The target is an integron cassette protein VCH-CASS1 chain domain-containing protein from Methylobacterium, possibly a single domain of it.

Target sequence: MAVLTSDGATLRAFADSVLRAAEETLEEVMPVTLAVIGGVLAEAEPGSVALQDGDGGPPLLWATLAGRRMVFRYNTMTAMIELRDGTAEGYPFRLFGHRSLQMDIVNFFGSLRREGRI

Starting minibinder sequence: SFFERAFMQLIVLLEIVASKVKSRRSYNRLAERKAEVRAIRRRGVVSREELRRVIEEVFDVIFEVLEEEAD

In silico complex, binder last:
Amino acid sequence: MAVLTSDGATLRAFADSVLRAAEETLEEVMPVTLAVIGGVLAEAEPGSVALQDGDGGPPLLWATLAGRRMVFRYNTMTAMIELRDGTAEGYPFRLFGHRSLQMDIVNFFGSLRREGRI
Amino acid sequence: SFFERAFMQLIVLLEIVASKVKSRRSYNRLAERKAEVRAIRRRGVVSREELRRVIEEVFDVIFEVLEEEAD
């Protein structure tokens, strides 16, 4: 339970930073950000949530999901949260923006829990 | 609207945390907050400032409850 407390504080810090950075796009970014932190809270390995400095922007959120080290990054230019596997660099394999259906975001996290088993 | 999506996600977030707590007191605090969020949602039109305040209040409850459950 103490581990969950540390993850919670980290998730709150990430969400606050993203919503503060969103400014004019707040209405679009808010539901997406809330869905992402809910999914990470529900599915991440306890104790695995961490922040990385965003080099002048909002911090990056790392979490271990389905045994994989994943990183979420808010892109202020596109108003999307980018998801990468194993590295903070390169092309994201998922983008979460205002055009994402809420169920698509929820289903992504649910699929991590159930998919990948033989 | 975006505000409706935000309210829906706040309710989902409260439900996720409620599924993790063991204390009846913590569960009831989350349920009470959820009912309050639903009541605000039913008003329909909410200012950006009011929505931000609702989010902060939900975060306060959620992360306070998670700390208490860790004890």

All structures and binding effects described here are computed predictions, not experimental measurements.

## Round 1: position 6

The first mutation is serine in place of Ala6, which sits in the binder's first helix against the target's Met30. Carrying it, the binder is predicted to bind better than the starting design, and it becomes the template for further mutations. Serine keeps the Met30 contact, and the binder's Met8 now reaches the target's Gln102. The hydroxyl has no evident hydrogen-bond partner on the target, so the contacts leave the gain largely unexplained.

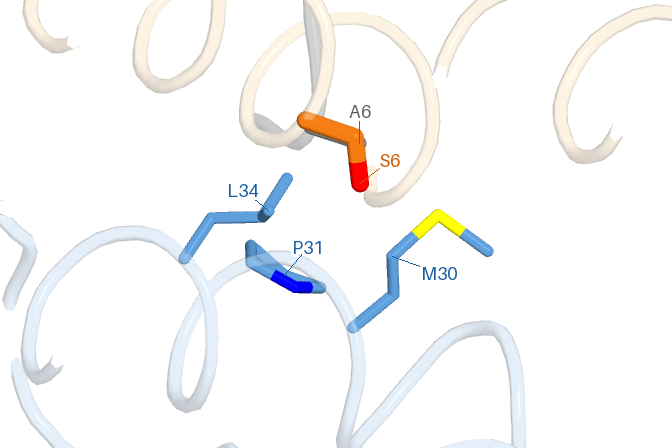
Serine in place of Ala6 near the target's Met30, Pro31 and Leu34, with the old side chain gray, the new one orange and target residues blue. These views use one predicted model apiece and draw its polar contacts as dashes; a bond that most other predictions lack is treated as absent in the text.

## Round 2: position 60

The binder is altered by asparagine in place of Asp60, a third-helix residue that forms a salt bridge with the target's Arg12. Its predicted grip loosens sharply, and Asp60 stays. Asparagine still hydrogen-bonds to the arginine. Since the two side chains are nearly the same size, the negative charge is probably what matters.

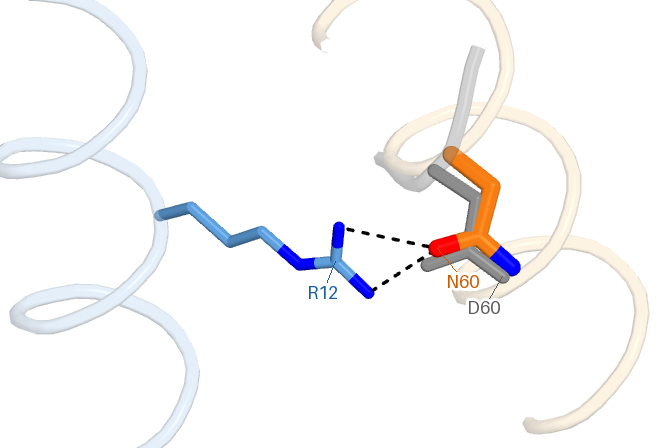
Asparagine in place of Asp60, beside the target's Arg12.

## Round 3: positions 10 and 63

This round puts glutamine in place of Leu10, which packs against the target's Leu34, and tyrosine in place of Phe63, which lies over the target's Gly8. Under these mutations, modelled binding is far worse, and neither is kept. Gln10 only grazes Leu34, while Tyr63 moves to the target's Ala9. A polar amide is a plausible poor match for leucine, but this round cannot separate the two effects.

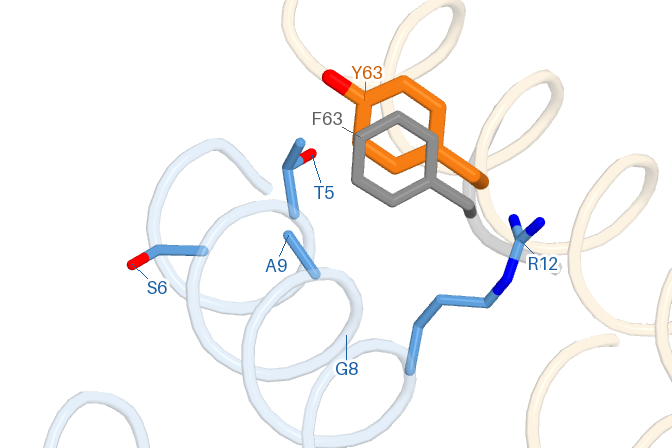
Tyrosine in place of Phe63, with the target's Thr5, Gly8, Ala9 and Arg12.

## Round 4: positions 51 and 52

The third helix takes lysine in place of Leu51 and glutamate in place of Arg52. The old residues rest on the target's Met30 and Leu26, respectively. With this pair, the binder is expected to grip far worse, so the template stands. Lys51 finds no lasting contact, Glu52 hardly reaches Leu26, and the binder's Phe3 leaves the target's Glu27. Lost hydrophobic packing may contribute, as may a new negative charge near the target's acidic loop at Glu23.

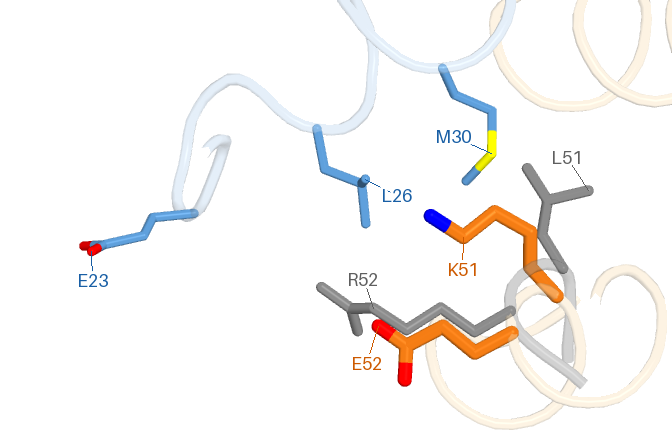
Lysine in place of Leu51 and glutamate in place of Arg52, with the target's Glu23, Leu26 and Met30.

## Round 5: position 2

Proline goes in place of Phe2, which lies just ahead of the first helix and touches the target's Glu27 and Glu28. The predicted effect on target engagement is a large improvement, and this design becomes the template.

Pro2 only brushes Glu27, and some first-helix contacts fade, including Ser6 with the target's Met30. The third helix gains, however: Leu51 meets the target's Leu26, Ile55 meets its Leu19, and Arg52 hydrogen-bonds to the Leu19 backbone. Removing a bulky ring from an acidic surface may let the binder settle differently, and proline often suits the start of a helix.

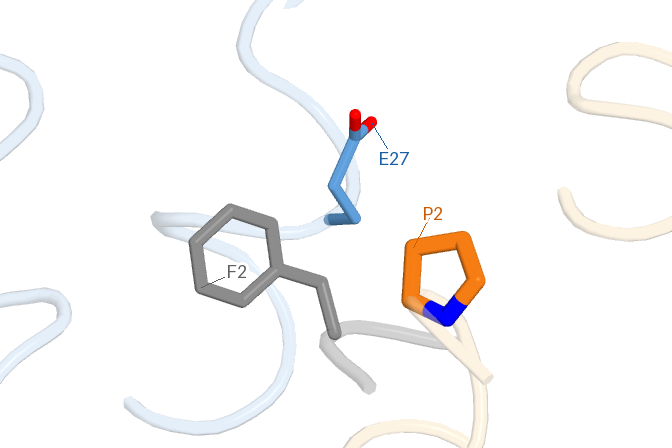
Proline in place of Phe2 near the target's Glu27, with the old binder laid onto the new pose.

## Round 6: position 3

Next comes isoleucine in place of Phe3, which leans on the target's Glu27 from the start of the first helix. Carrying this mutation, the binder is predicted to bind worse than the template, and Phe3 is retained. Ile3 still touches Glu27, as Pro2 now does too, so the contacts do not explain the drop. A flat ring may cover the glutamate's carbon chain better than a branched side chain.

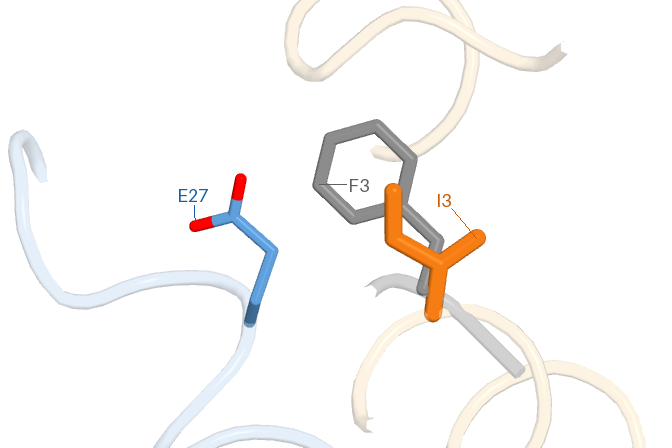
Isoleucine in place of Phe3, beside the target's Glu27.

## Round 7: position 63

The binder is altered by tryptophan in place of Phe63, whose ring here contacts the target's Gly8, Leu11 and Arg12. Its modelled grip loosens, and the mutation is dropped. Trp63 keeps only Gly8. The first helix gains some packing, but the third loses its contacts with the target's Leu19 and that of Leu51 with Leu26. The larger ring may fit poorly in the shallow space over the glycine and nudge the helix away.

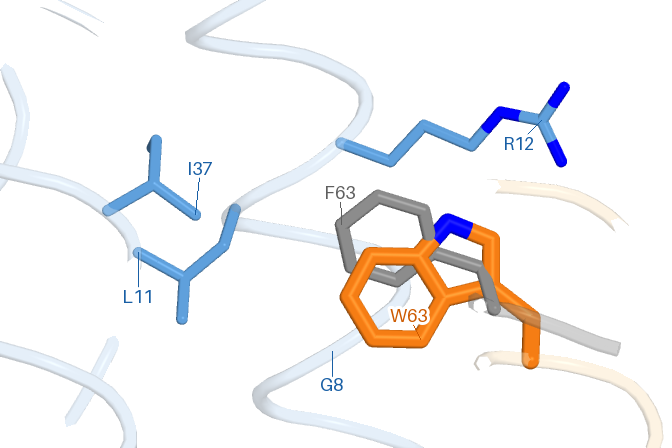
Tryptophan in place of Phe63, with the target's Gly8, Leu11, Arg12 and Ile37.

## Round 8: positions 20 and 48

This round combines leucine in place of Lys20 with tyrosine in place of Arg48. Lys20 hydrogen-bonds to the backbone of the target's Leu41, while Arg48 touches the target's Glu24 and Leu26 and forms a salt bridge with Glu27. Under the pair, predicted binding is worse, and the template is unchanged.

Leu20 contacts the target's Met1 instead. Tyr48 hydrogen-bonds to Glu27 without offering a charge, and third-helix packing on the target's Leu19 is lost. Either the missing salt bridge or the missing backbone bond could be responsible.

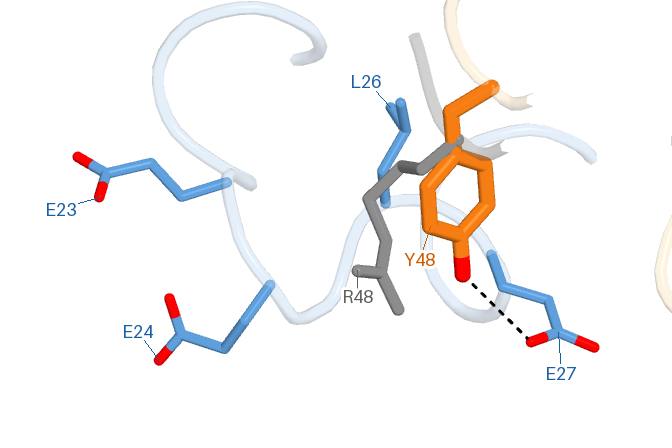
Tyrosine in place of Arg48, with the target's Glu23, Glu24, Leu26 and Glu27.

## Round 9: positions 12 and 55

Here the binder takes arginine in place of Val12, which has no stable target contact, and leucine in place of Ile55, which packs against the target's Leu19 and Met30. With both, it is predicted to grip better, and both enter the template.

The binder's new Arg12 reaches the target's Val106, while Leu55 touches Leu19, Met30 and Leu34 only lightly. Ser6 regains the target's Met30 and Ile16 meets Leu41, though Lys20 loses its backbone hydrogen bond. Arginine's reach and leucine's preference for helices could each help, but neither mutation is tested alone.

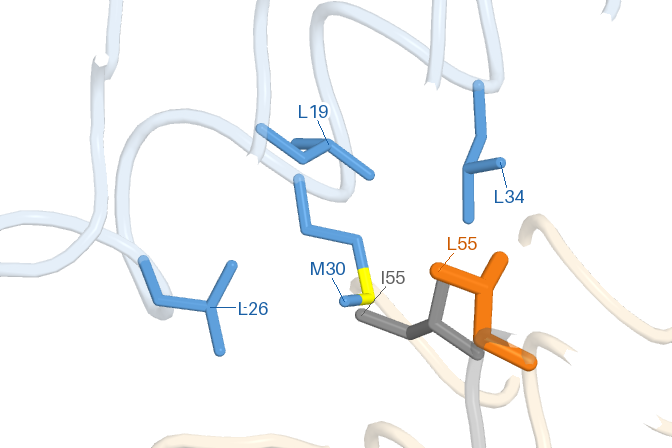
Leucine in place of Ile55, with the target's Leu19, Leu26, Met30 and Leu34.

## Round 10: position 63

Tyrosine in place of Phe63 is now tried alone, where the old ring covers the target's Gly8 and Arg12. Computed target engagement is comparable to the template's, and Phe63 stays. Tyr63 shifts to the target's Thr5 and Ala9. The binder's Leu66 gains a backbone hydrogen bond to Thr5, while Arg52 loses a salt bridge to the target's Glu23, so gains and losses may cancel. This points to Gln10 as the likelier liability in round 3, although the template has changed since.

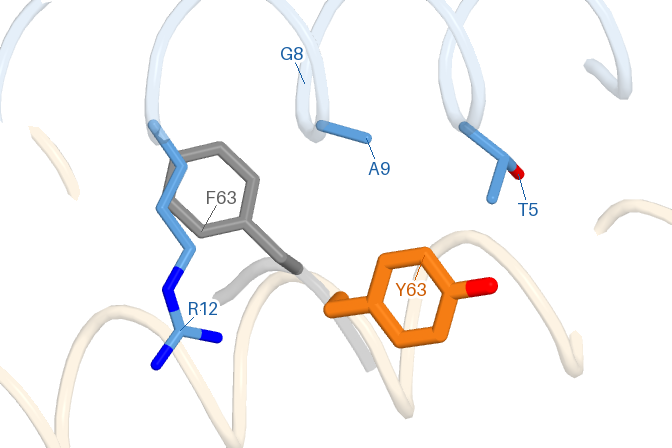
Tyrosine in place of Phe63, with the target's Thr5, Gly8, Ala9 and Arg12.

## Round 11: position 10

The mutation is aspartate in place of Leu10, the first-helix residue resting on the target's Leu34. Carrying it, the binder is expected to bind worse than the template, which keeps its leucine. Asp10 scarcely reaches Leu34, and the binder's Phe59 loses both Leu34 and Ala15. A short, charged side chain probably disrupts the hydrophobic cluster that the two binder helices share.

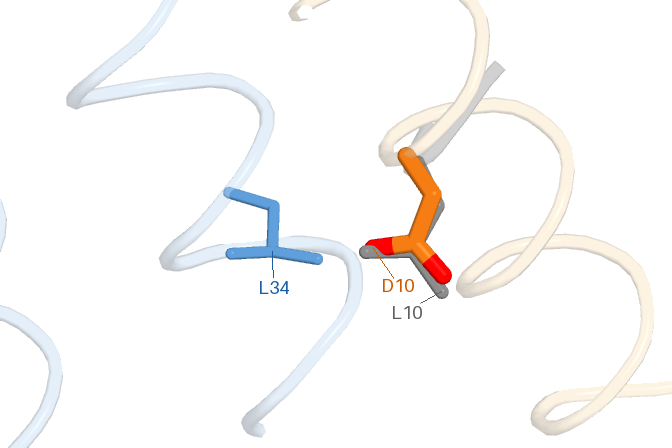
Aspartate in place of Leu10, beside the target's Leu34.

## Round 12: positions 6 and 59

The binder is altered by methionine in place of Ser6 and lysine in place of Phe59. Ser6 touches the target's Met30, and Phe59 nestles among its Arg12, Ala15, Leu34 and Ile37. The predicted grip loosens greatly, and both mutations are discarded.

The binder shifts on the target, with Met6 on Pro31 and Lys59 along Leu19, Met30 and Leu34. Lysine likely cannot fill the ring's mostly nonpolar site, though the extra bulk at position 6 may also displace the binder.

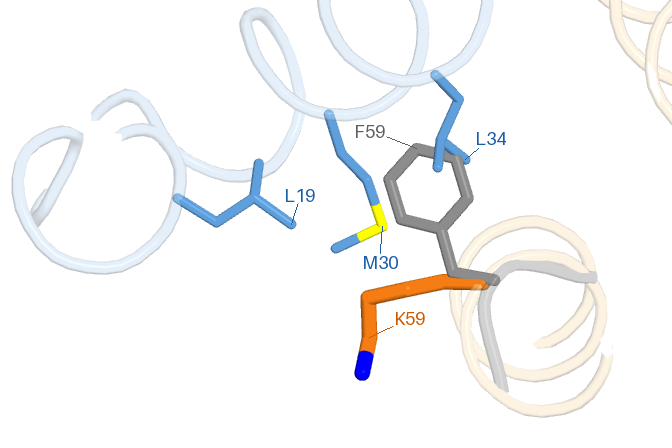
Lysine in place of Phe59 with the target's Leu19, Met30 and Leu34, the old binder laid onto the new pose.

## Round 13: positions 10 and 51

This round puts tryptophan in place of Leu10 and phenylalanine in place of Leu51. The two leucines contact the target's Leu34 and Met30, respectively. Under these mutations, modelled binding is far worse, and the template stands. Trp10 spans Met30 and Leu34, and Phe51 spans Leu26 and Met30, but the binder's Arg52 loses its hydrogen bond to the target's Leu19 backbone. One or both rings may crowd the area around Met30, so wider hydrophobic contact need not mean a better fit.

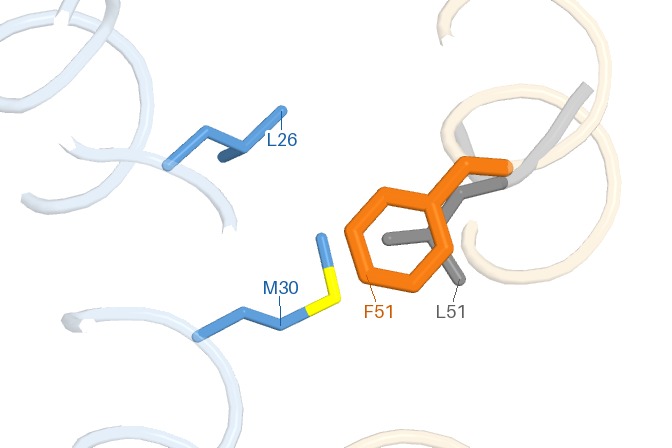
Phenylalanine in place of Leu51, with the target's Leu26 and Met30.

## Round 14: positions 59 and 69

Arginine goes in place of Phe59, the ring among the target's Arg12, Ala15, Leu34 and Ile37, and leucine in place of Glu69, which has no regular target contact. With these, the binder is predicted to grip far worse, and neither is kept.

The pose moves, Arg59 lies against the target's Leu19 and Met30, and the first helix loses contacts with Met30, Pro31 and Leu34. Leu69 remains off the target, which makes position 59 the likelier cause without proving it.

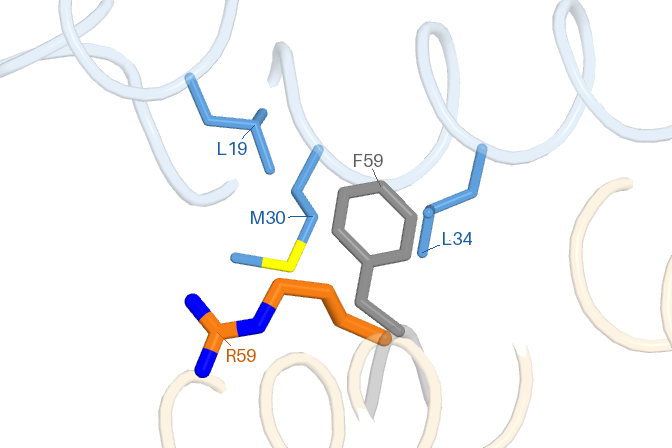
Arginine in place of Phe59 with the target's Leu19, Met30 and Leu34, the old binder laid onto the new pose.

## Round 15: positions 20 and 59

The mutations are tryptophan in place of Lys20, which now rests on the target's Leu41, and glutamate in place of Phe59, in the site between the target's Ala15 and Leu34. Predicted target engagement falls far below the template's, and the pair is dropped. The binder has no reliable modelled placement, so new contacts cannot be assigned. Charge of either sign at position 59 has now accompanied a large loss, suggesting a need for a nonpolar residue, although a second mutation is always present.

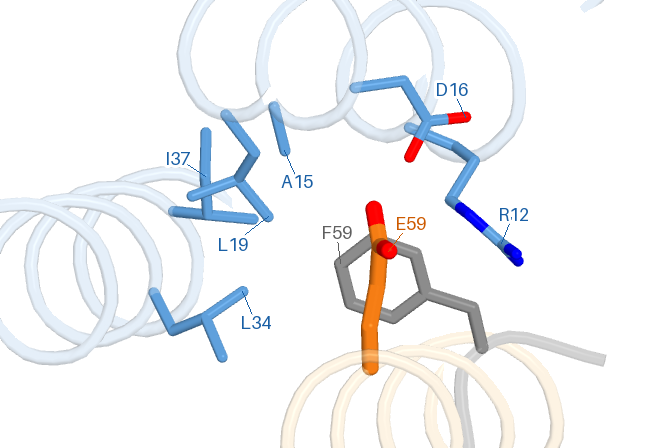
Glutamate in place of Phe59, with the target's Arg12, Ala15, Asp16, Leu19, Leu34 and Ile37.

## Round 16: position 67

Alanine goes in place of Glu67, which touches the target's Thr5 from near the end of the third helix. Carrying this mutation, the binder is predicted to bind much like the template, and Glu67 stays. Ala67 makes no persistent target contact. Elsewhere Lys20 recovers its hydrogen bond to the target's Leu41 backbone, and Arg52 loses its salt bridge. The Thr5 contact at this edge seems to contribute little.

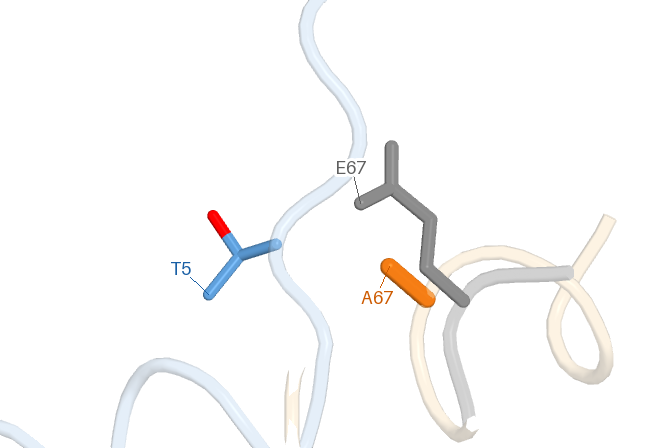
Alanine in place of Glu67, near the target's Thr5.

## Round 17: positions 10 and 12

The binder is altered by lysine in place of Leu10, which contacts the target's Leu34, and methionine in place of its own Arg12, which contacts the target's Val106. Its expected grip loosens greatly, and neither mutation is adopted. Met12 preserves the Val106 contact, but Lys10 only skims Met30 and Leu34, and the binder's Leu13 leaves the target's Ile37. Given round 11, charge at position 10 is the stronger suspect, though losing the arginine may also count.

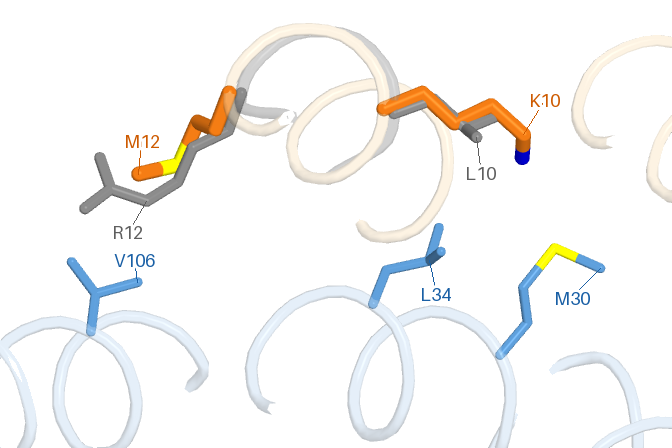
Lysine in place of Leu10 and methionine in place of the binder's Arg12, with the target's Met30, Leu34 and Val106.

## The resulting design

The best design overall is the template from round 9, with proline in place of Phe2, serine in place of Ala6, arginine in place of Val12 and leucine in place of Ile55. It is predicted to bind far better than the starting design, with a confidently modelled interface.

Final sequence: SPFERSFMQLIRLLEIVASKVKSRRSYNRLAERKAEVRAIRRRGVVSREELRRVLEEVFDVIFEVLEEEAD

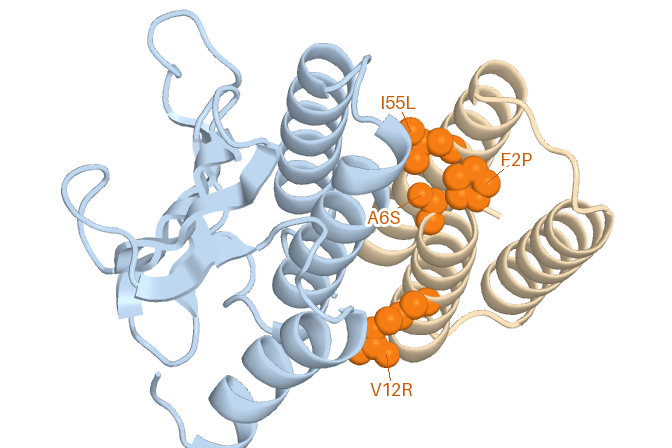
The whole final complex, with the target pale blue, the binder pale orange and side chains that differ from the start as orange spheres.

## What this target wants

The predictions favor a close-fitting hydrophobic center, supplied by the binder's first and third helices. Leu10, Leu13, Leu51 and Phe59 cover the target's Met30, Leu34 and Ile37, and Ile16 extends the packing to Leu41 and Ala42. Designs with charged residues at 10, 51 or 59, or larger rings at 10 and 51, all lose predicted binding, though most of that evidence comes from paired mutations.

Around this center, the predictions favor complementary charge. The clearest case is the binder's Asp60 facing the target's Arg12, where a neutral hydrogen bond is a poor substitute. The binder's Arg48 and Arg52 pair with the target's Glu27 and Glu23 and also appear worth keeping.

At the ends of the interface, the favored residues are proline at 2, phenylalanine at 3, serine at 6, and phenylalanine or tyrosine at 63, where tryptophan is best avoided. Arginine at 12 and leucine at 55 are supported only as a pair, and position 67 can give up its glutamate with little predicted effect.